Design review of a minibinder against a Bacillales GNAT family acetyltransferase

The target was a GNAT family acetyltransferase from Bacillales.

Target sequence: MKKVKLVAHKEEFCEEIFRLSSMPAIKDALGLPDGTLDDTIHFSRLVREEEKAGTRIARVILNEHNQLVGLTDLMFIDHAKRSCHIGTWIGQEYWGQGFNEASKVEILKIAFEDLGLSRVFAGARTVNIRSQKAQEKLPFISLHVEGEFPEEHQALENKEKQPCVLHVFRKEDFQAYLASIDIQEE

Starting binder sequence: MITAEDIEQYLKFNGGPVFARIIREFVKDPKDRKEALELLDEGNIEELVKLINKNEDLRKPFRYYR

A model of the two together, with the target as the first chain:
């Protein structure tokens, strides 16, 4: 599996976050308006405050060379339901190198092991075929759970303001996957 | 321009206490901060949205919230 490091947001990362997120492929996928570095700095401050409040885990993804390749977050952490949502984006120049799966594995360890959650929801706009295909390749994902989790599906569609698919990572499926790859890597 | 729907969705996902923390950290003017917190507590989203759209430091993070 590709090696990544998840680190907390710092203002020093905001220039590279802004550069990667301003590329058309990423900006359009995220629905971001045109903006400036200052807008990225304010976003970084917002997610750090949400993390302090306990509703988000926000991480910068670094490769082995300490280059920023993307962001991955746990959002809307609900300890009563033991659930949250995950969002990940990888800079276009780093696509196809295994960073999406590697970063999700690392942040799901935080979700399931550190936070004790049982479910992590993932979704994509129905028009976003690339994101849907990337999710479908993950070996530990359960696809199309909209009927099982109608409230979480509706909440995602309200947030995205578009039709969405809804998937889920279950703690048990993730732990089984980790056990299978630890054996092979040994 | 931030809408009432944007703020209602934020509150649904994160809750009032989280939004109160954001107001305290981003709104520099104590008078505006007090007013925003009171409007949030009262559930007066329409007036809260007007205040947010006048406060650049508070409005900016919501423009890029994803």
């Amino acid at each position: 599996m590709k090696k990544v490091k998840l680190v907390a947001h710092k203002e020093e990362f905001c220039e590279e976050i802004f550069r990667l997120s301003s590329m058309p492929a990423i900006k359009d996928a995220l629905g971001l308006p045109d903006g400036t570095l200052d807008d990225t700095i304010h976003f970084s401050r917002l997610v750090r405050e949400e993390e302090k409040a306990g509703t988000r885990i926000a991480r910068v993804i670094l490769n082995e060379h300490n280059q920023l390749v993307g962001l991955t977050d746990l959002m809307f952490i609900d300890h009563a339901k033991r659930s949250c949502h995950i969002g990940t984006w990888i800079g276009q120049e780093y696509w196809g190198q295994g960073f999406n799966e590697a970063s999700k594995v690392e942040i799901l360890k935080i979700a399931f092991e550190d936070l004790g959650l049982s479910r992590v929801f993932a979704g994509a706009r129905t028009v976003n075929i690339r994101s849907q295909k990337a999710q479908e390749k993950l070996p530990f994902i359960s696809l199309h759970v909209e009927g099982e989790f109608p409230e979480e599906h509706q909440a995602l569609e309200n947030k995205e303001k578009q039709p969405c698919v809804l998937h889920v990572f279950r703690k048990e499926d993730f732990q089984a996957y980790l056990a299978s790859i630890d054996i092979q890597e040994e | 321009m931030i809408t009432a729907e944007d703020i209602e969705q934020y509150l649904k996902f994160n809750g009032g206490p989280v939004f109160a923390r954001i107001i305290r950290e981003f709104v520099k003017d104590p008078k505006d901060r007090k007013e925003a917190l009171e409007l949030l507590d009262e559930g007066n989203i329409e007036e809260l949205v007007k205040l947010i759209n006048k406060n650049e430091d508070l409005r900016k993070p919501f423009r890029y919230y994803r």

All structures and binding effects here were computed, not measured, and may be mistaken.

The first candidate carried F13L/Y64N. Binder Phe13 had rested against target Phe76 and Ala155, while binder Tyr64 lay along target Leu32, Pro33, Gly35 and Asp39. The pair impaired predicted binding. No reliable pose emerged, so lost aromatic surface was only a possible cause.

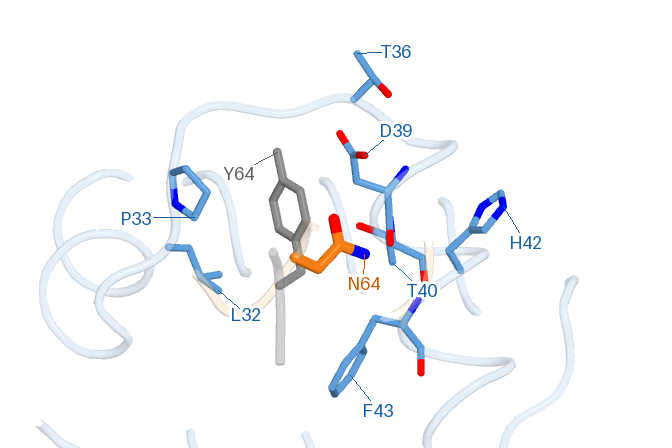
Y64N near target Leu32, Pro33 and Asp39, with the old side chain gray, the new one orange and target residues blue. Each close-up shows one of several predicted models, with close polar atoms joined by dashes; some don't hold up in repeat predictions, and the text doesn't count them.

R21D/K60R altered two salt bridges, from binder Arg21 to target Glu49 and from binder Lys60 to target Asp38. With these edits introduced, modelled affinity fell. The binder's placement was uncertain, though aspartate might have been repelled by Glu49.

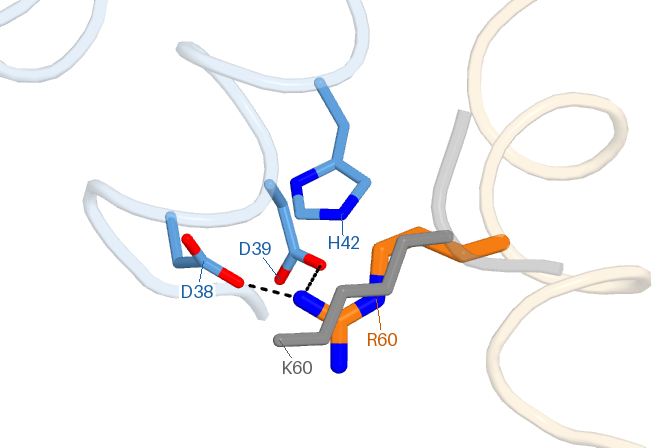
K60R beside target Asp38, Asp39 and His42.

E46K reversed the charge of binder Glu46, a fourth-helix residue with no lasting target contact. Predicted binding stayed about where it was, and the edit was dropped. The lysine also made no lasting contact, which probably explained the indifference.

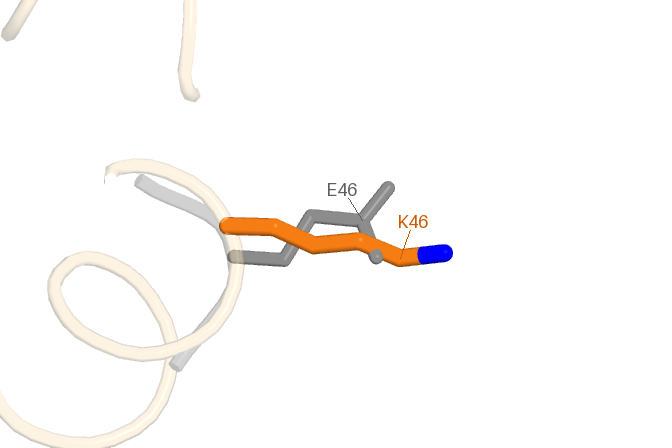
E46K, with no target residue close enough to draw.

N14I/P61E replaced binder Asn14, which hydrogen-bonded to target Thr55, and binder Pro61, which sat against target His42 and Leu46. For computed binding, the pair was very harmful, leaving no dependable pose. Losing the hydrogen bond or putting a charge beside leucine could each have contributed.

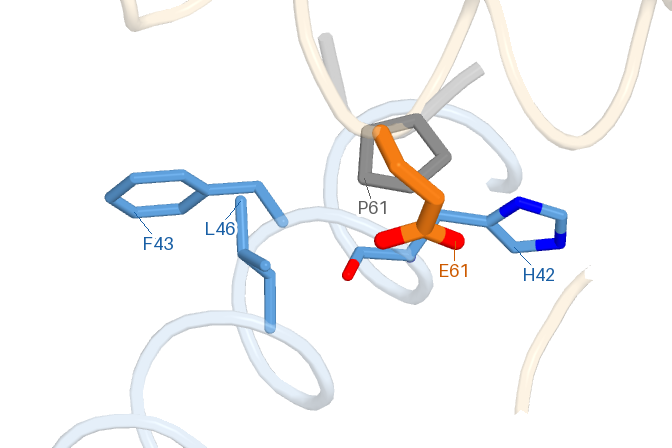
P61E beside target His42, Phe43 and Leu46.

E25A/Y64N removed binder Glu25, which lay on the second helix close to the like-charged target Glu49, and the Tyr64 ring along the target's Leu32 loop. The model expected binding to rise sharply, and this became the parent sequence. Ala25 still touched Glu49, and its backbone hydrogen-bonded to target Arg45. Asn64 kept only the Leu32 contact, while binder Arg66 gained a backbone hydrogen bond to target Arg56. Relief of charge repulsion was a plausible reason, but neither edit was tested alone.

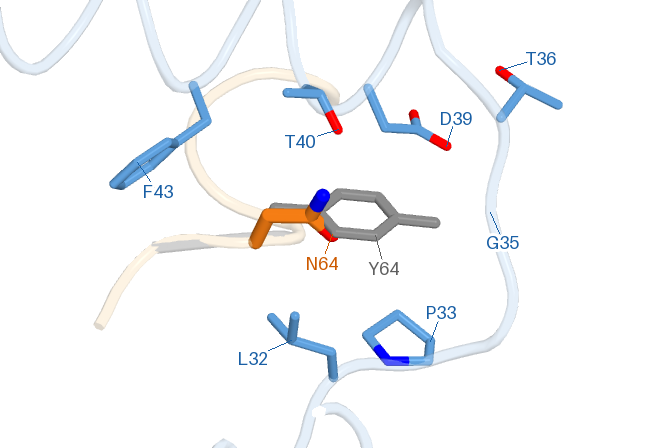
Y64N among target Leu32, Pro33, Gly35 and Asp39.

P61A changed the binder's fifth-helix proline facing target His42 and Leu46. The predicted result was a gain over the parent sequence, and the edit was carried forward. Ala61 kept both contacts, binder Asp57 gained a hydrogen bond to His42, and binder Phe13 reached target Lys159. Alanine, small and comfortable in a helix, may have let this segment settle better.

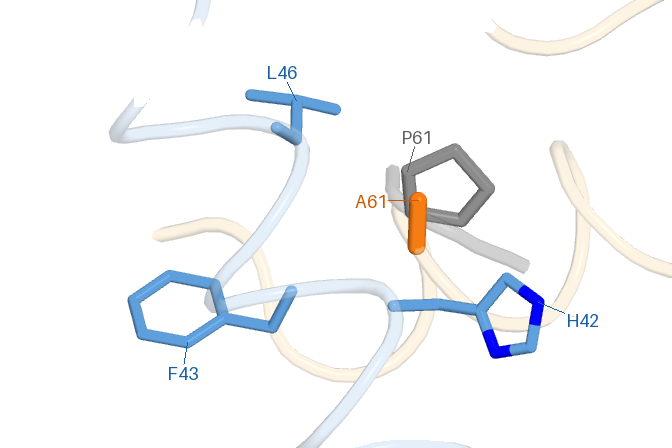
P61A against target His42, Phe43 and Leu46.

F13L, now alone, removed the first-helix ring that touched target Phe76, Ala155 and Lys159. It severely impaired predicted binding, and the binder could not be placed reliably. Leucine is also hydrophobic, so the ring's size and flat face probably mattered.

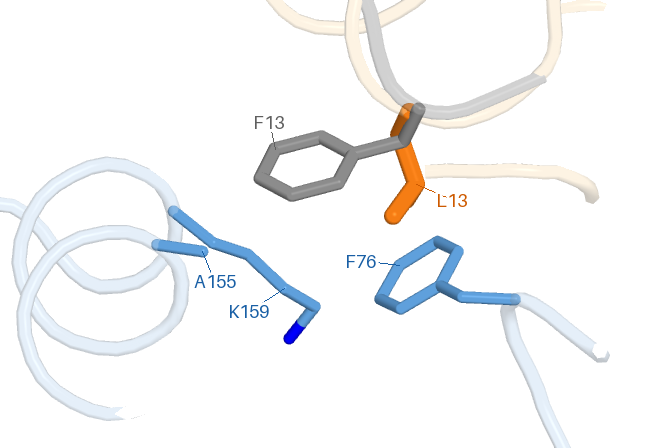
F13L overlaid on the parent pose, near target Phe76, Ala155 and Lys159.

V18T altered binder Val18, which met target Ala53 from the second helix. With threonine introduced, computed affinity fell steeply, and no trustworthy pose remained. The two side chains are similar in shape, suggesting that a hydroxyl was unwelcome in this nonpolar contact.

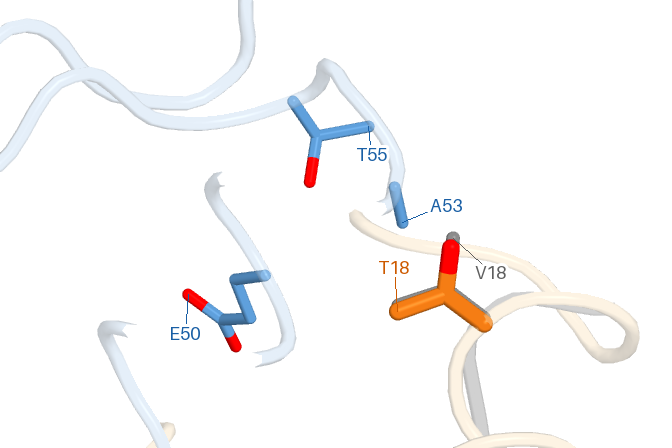
V18T overlaid on the parent pose, near target Glu50, Ala53 and Thr55.

R21Q/R63K replaced two binder arginines. Arg21 paired with target Glu49, while Arg63 paired with target Asp39, touched Pro33 and hydrogen-bonded to the Asp34 backbone. Predicted binding got much worse. Glutamine could not supply a salt bridge, but with two edits and no clear pose, the cause stayed open.

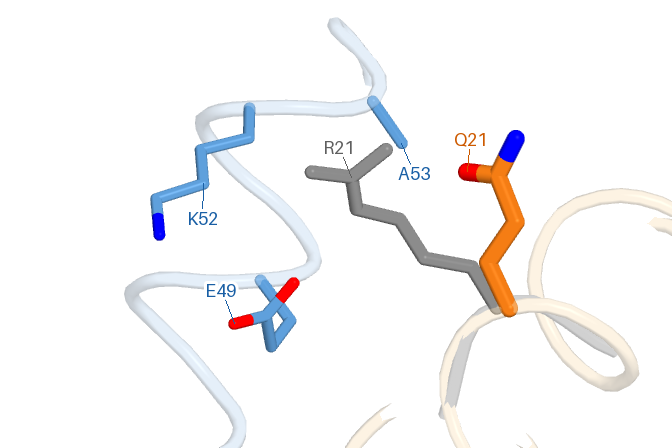
R21Q overlaid on the parent pose, near target Glu49, Lys52 and Ala53.

N14L exchanged the binder amide that bonded to target Thr55 for a hydrocarbon of similar size. For modelled binding, it was very harmful. The binder shifted, and Leu14 found no steady partner, suggesting that the hydrogen bond had helped hold the pose.

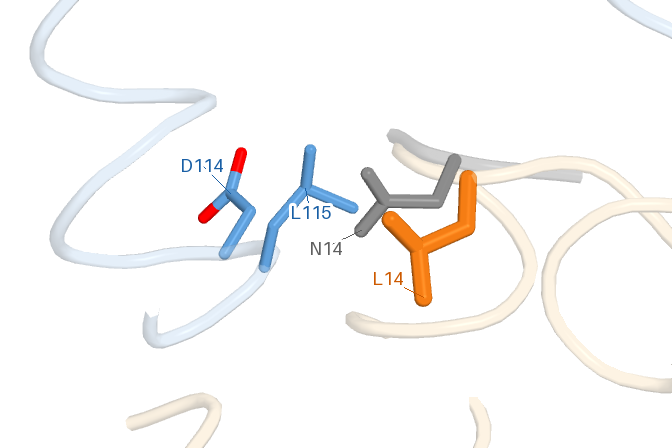
N14L with the old binder overlaid on the new pose, near target Asp114 and Leu115.

Y10H changed binder Tyr10, which both leaned on target Glu50 and hydrogen-bonded to it. The model expected binding to fall. His10 kept the bond but lost the packing, and binder Phe13 and Ile22 lost touch with target Lys159 and Glu49, respectively. The larger ring apparently supported the surrounding fit.

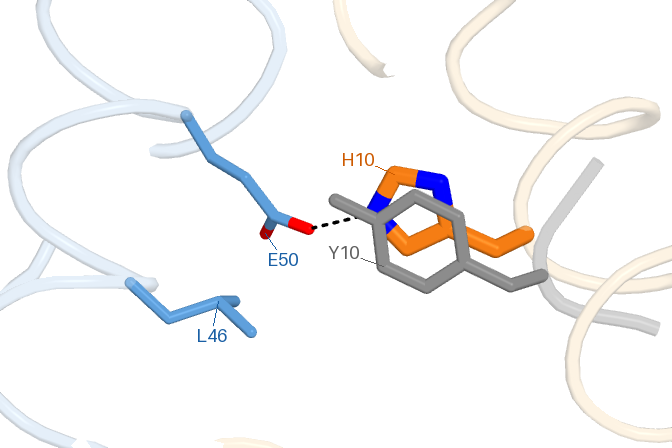
Y10H beside target Leu46 and Glu50.

R21Y/F26E altered the binder's bridge to target Glu49 along with binder Phe26, which nestled against target His42, Arg45 and Leu46. The predicted result was a large loss relative to the parent sequence, with no settled pose. A missing salt bridge and a charge in place of a packed ring were both plausible causes.

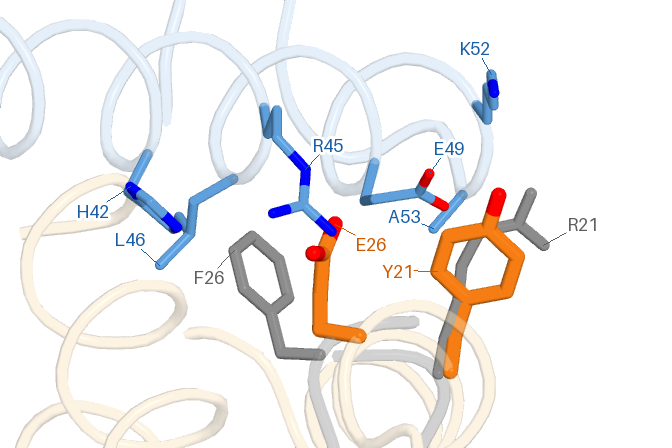
R21Y/F26E overlaid on the parent pose, near target His42, Arg45, Leu46 and Glu49.

V18A/A61P shortened the binder valine touching target Ala53 and restored proline opposite target His42 and Leu46. The pair greatly impaired predicted binding and left the placement unresolved. The loss seemed larger than the earlier gain from P61A, hinting that reduced bulk at position 18 also hurt.

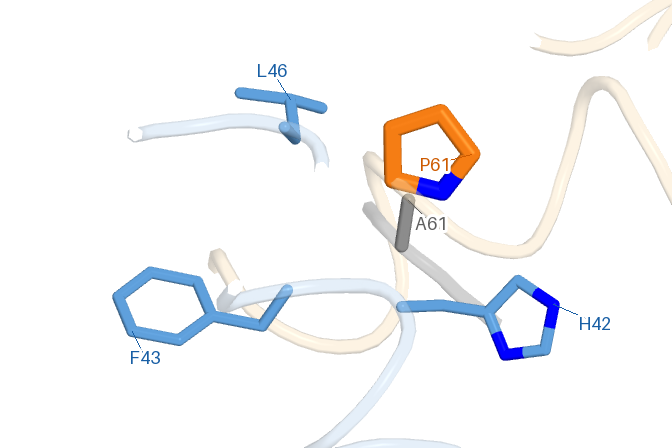
A61P overlaid on the parent pose, near target His42, Phe43 and Leu46.

Y10F/R21F removed the binder's hydroxyl facing target Glu50 and its positive charge facing target Glu49. With both edits introduced, modelled affinity dropped sharply. No reliable pose was found, perhaps because two neighbouring acids had lost polar partners.

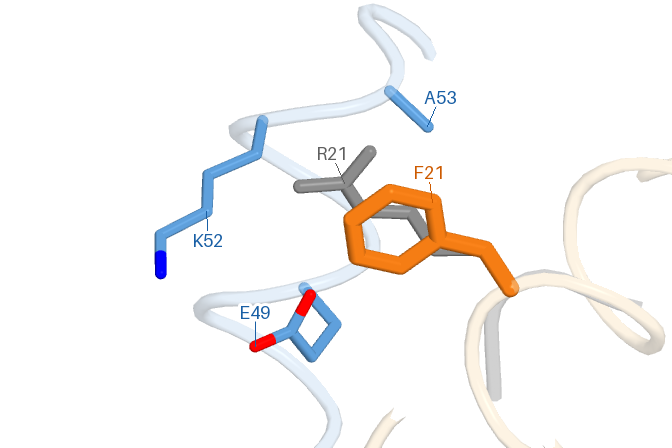
R21F overlaid on the parent pose, near target Glu49, Lys52 and Ala53.

R63K alone changed the binder arginine that engaged target Pro33, Asp34 and Asp39. Computed binding got much worse, and the pose became uncertain. Since the charge was preserved, there was no evident chemical explanation.

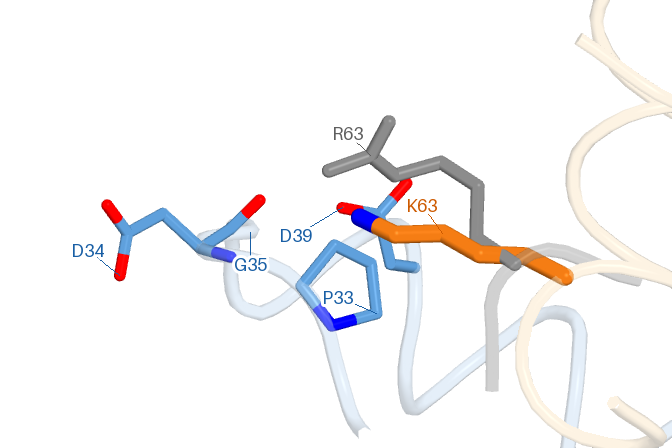
R63K overlaid on the parent pose, near target Pro33, Asp34 and Asp39.

D6F/R63K combined that edit with replacement of binder Asp6, a first-helix residue salt-bridged to target Lys161. For predicted binding, the pair was beneficial, and it became the parent sequence. Lys63 reproduced the arginine's contacts, while Phe6 made no lasting contact with the target. D6F was the only difference from the preceding candidate, but the contacts did not explain the reversal, and D6F was never tried alone.

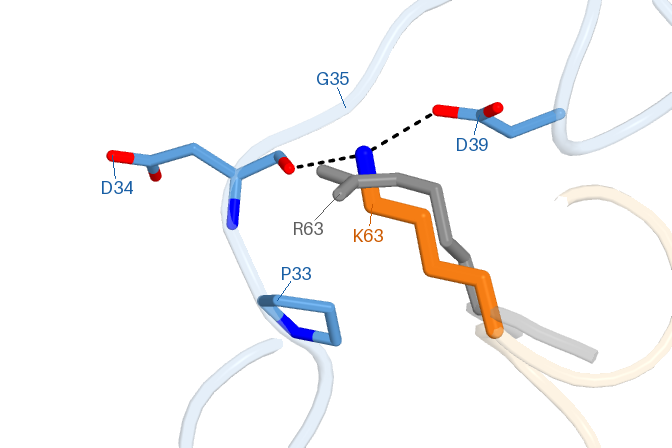
R63K beside target Pro33, Asp34, Gly35 and Asp39.

The best design overall carried D6F/E25A/P61A/R63K/Y64N. It was predicted to bind far better than the start, with a confidently modelled interface.

Final binder sequence: MITAEFIEQYLKFNGGPVFARIIRAFVKDPKDRKEALELLDEGNIEELVKLINKNEDLRKAFKNYR

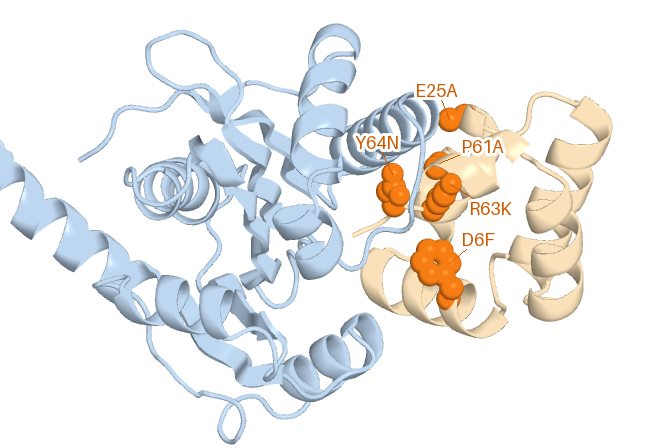
The final complex, with the target pale blue, the binder pale orange and side chains that differ from the start as orange spheres.

Taken together, the predictions favored a binder with an aromatic Phe13 against target Phe76, a nonpolar Val18 against target Ala53, and alanine over proline at position 61 against target His42 and Leu46. Binder Phe26 shared that last patch, though it was only edited in a pair. The favored polar contacts were binder Tyr10 to target Glu50 and binder Asn14 to target Thr55.

The target's acidic Glu49, Asp38 and Asp39 were met by positive side chains at binder positions 21, 60 and 63, although the evidence for the first two came from paired edits, and Lys63 was favored only alongside Phe6. Ala25 and Asn64 were likewise supported only together. The predictions argued against smaller side chains at positions 10 and 13, a hydrophobic one at 14 and a hydroxyl at 18, and more tentatively against acids facing target Glu49 or Leu46.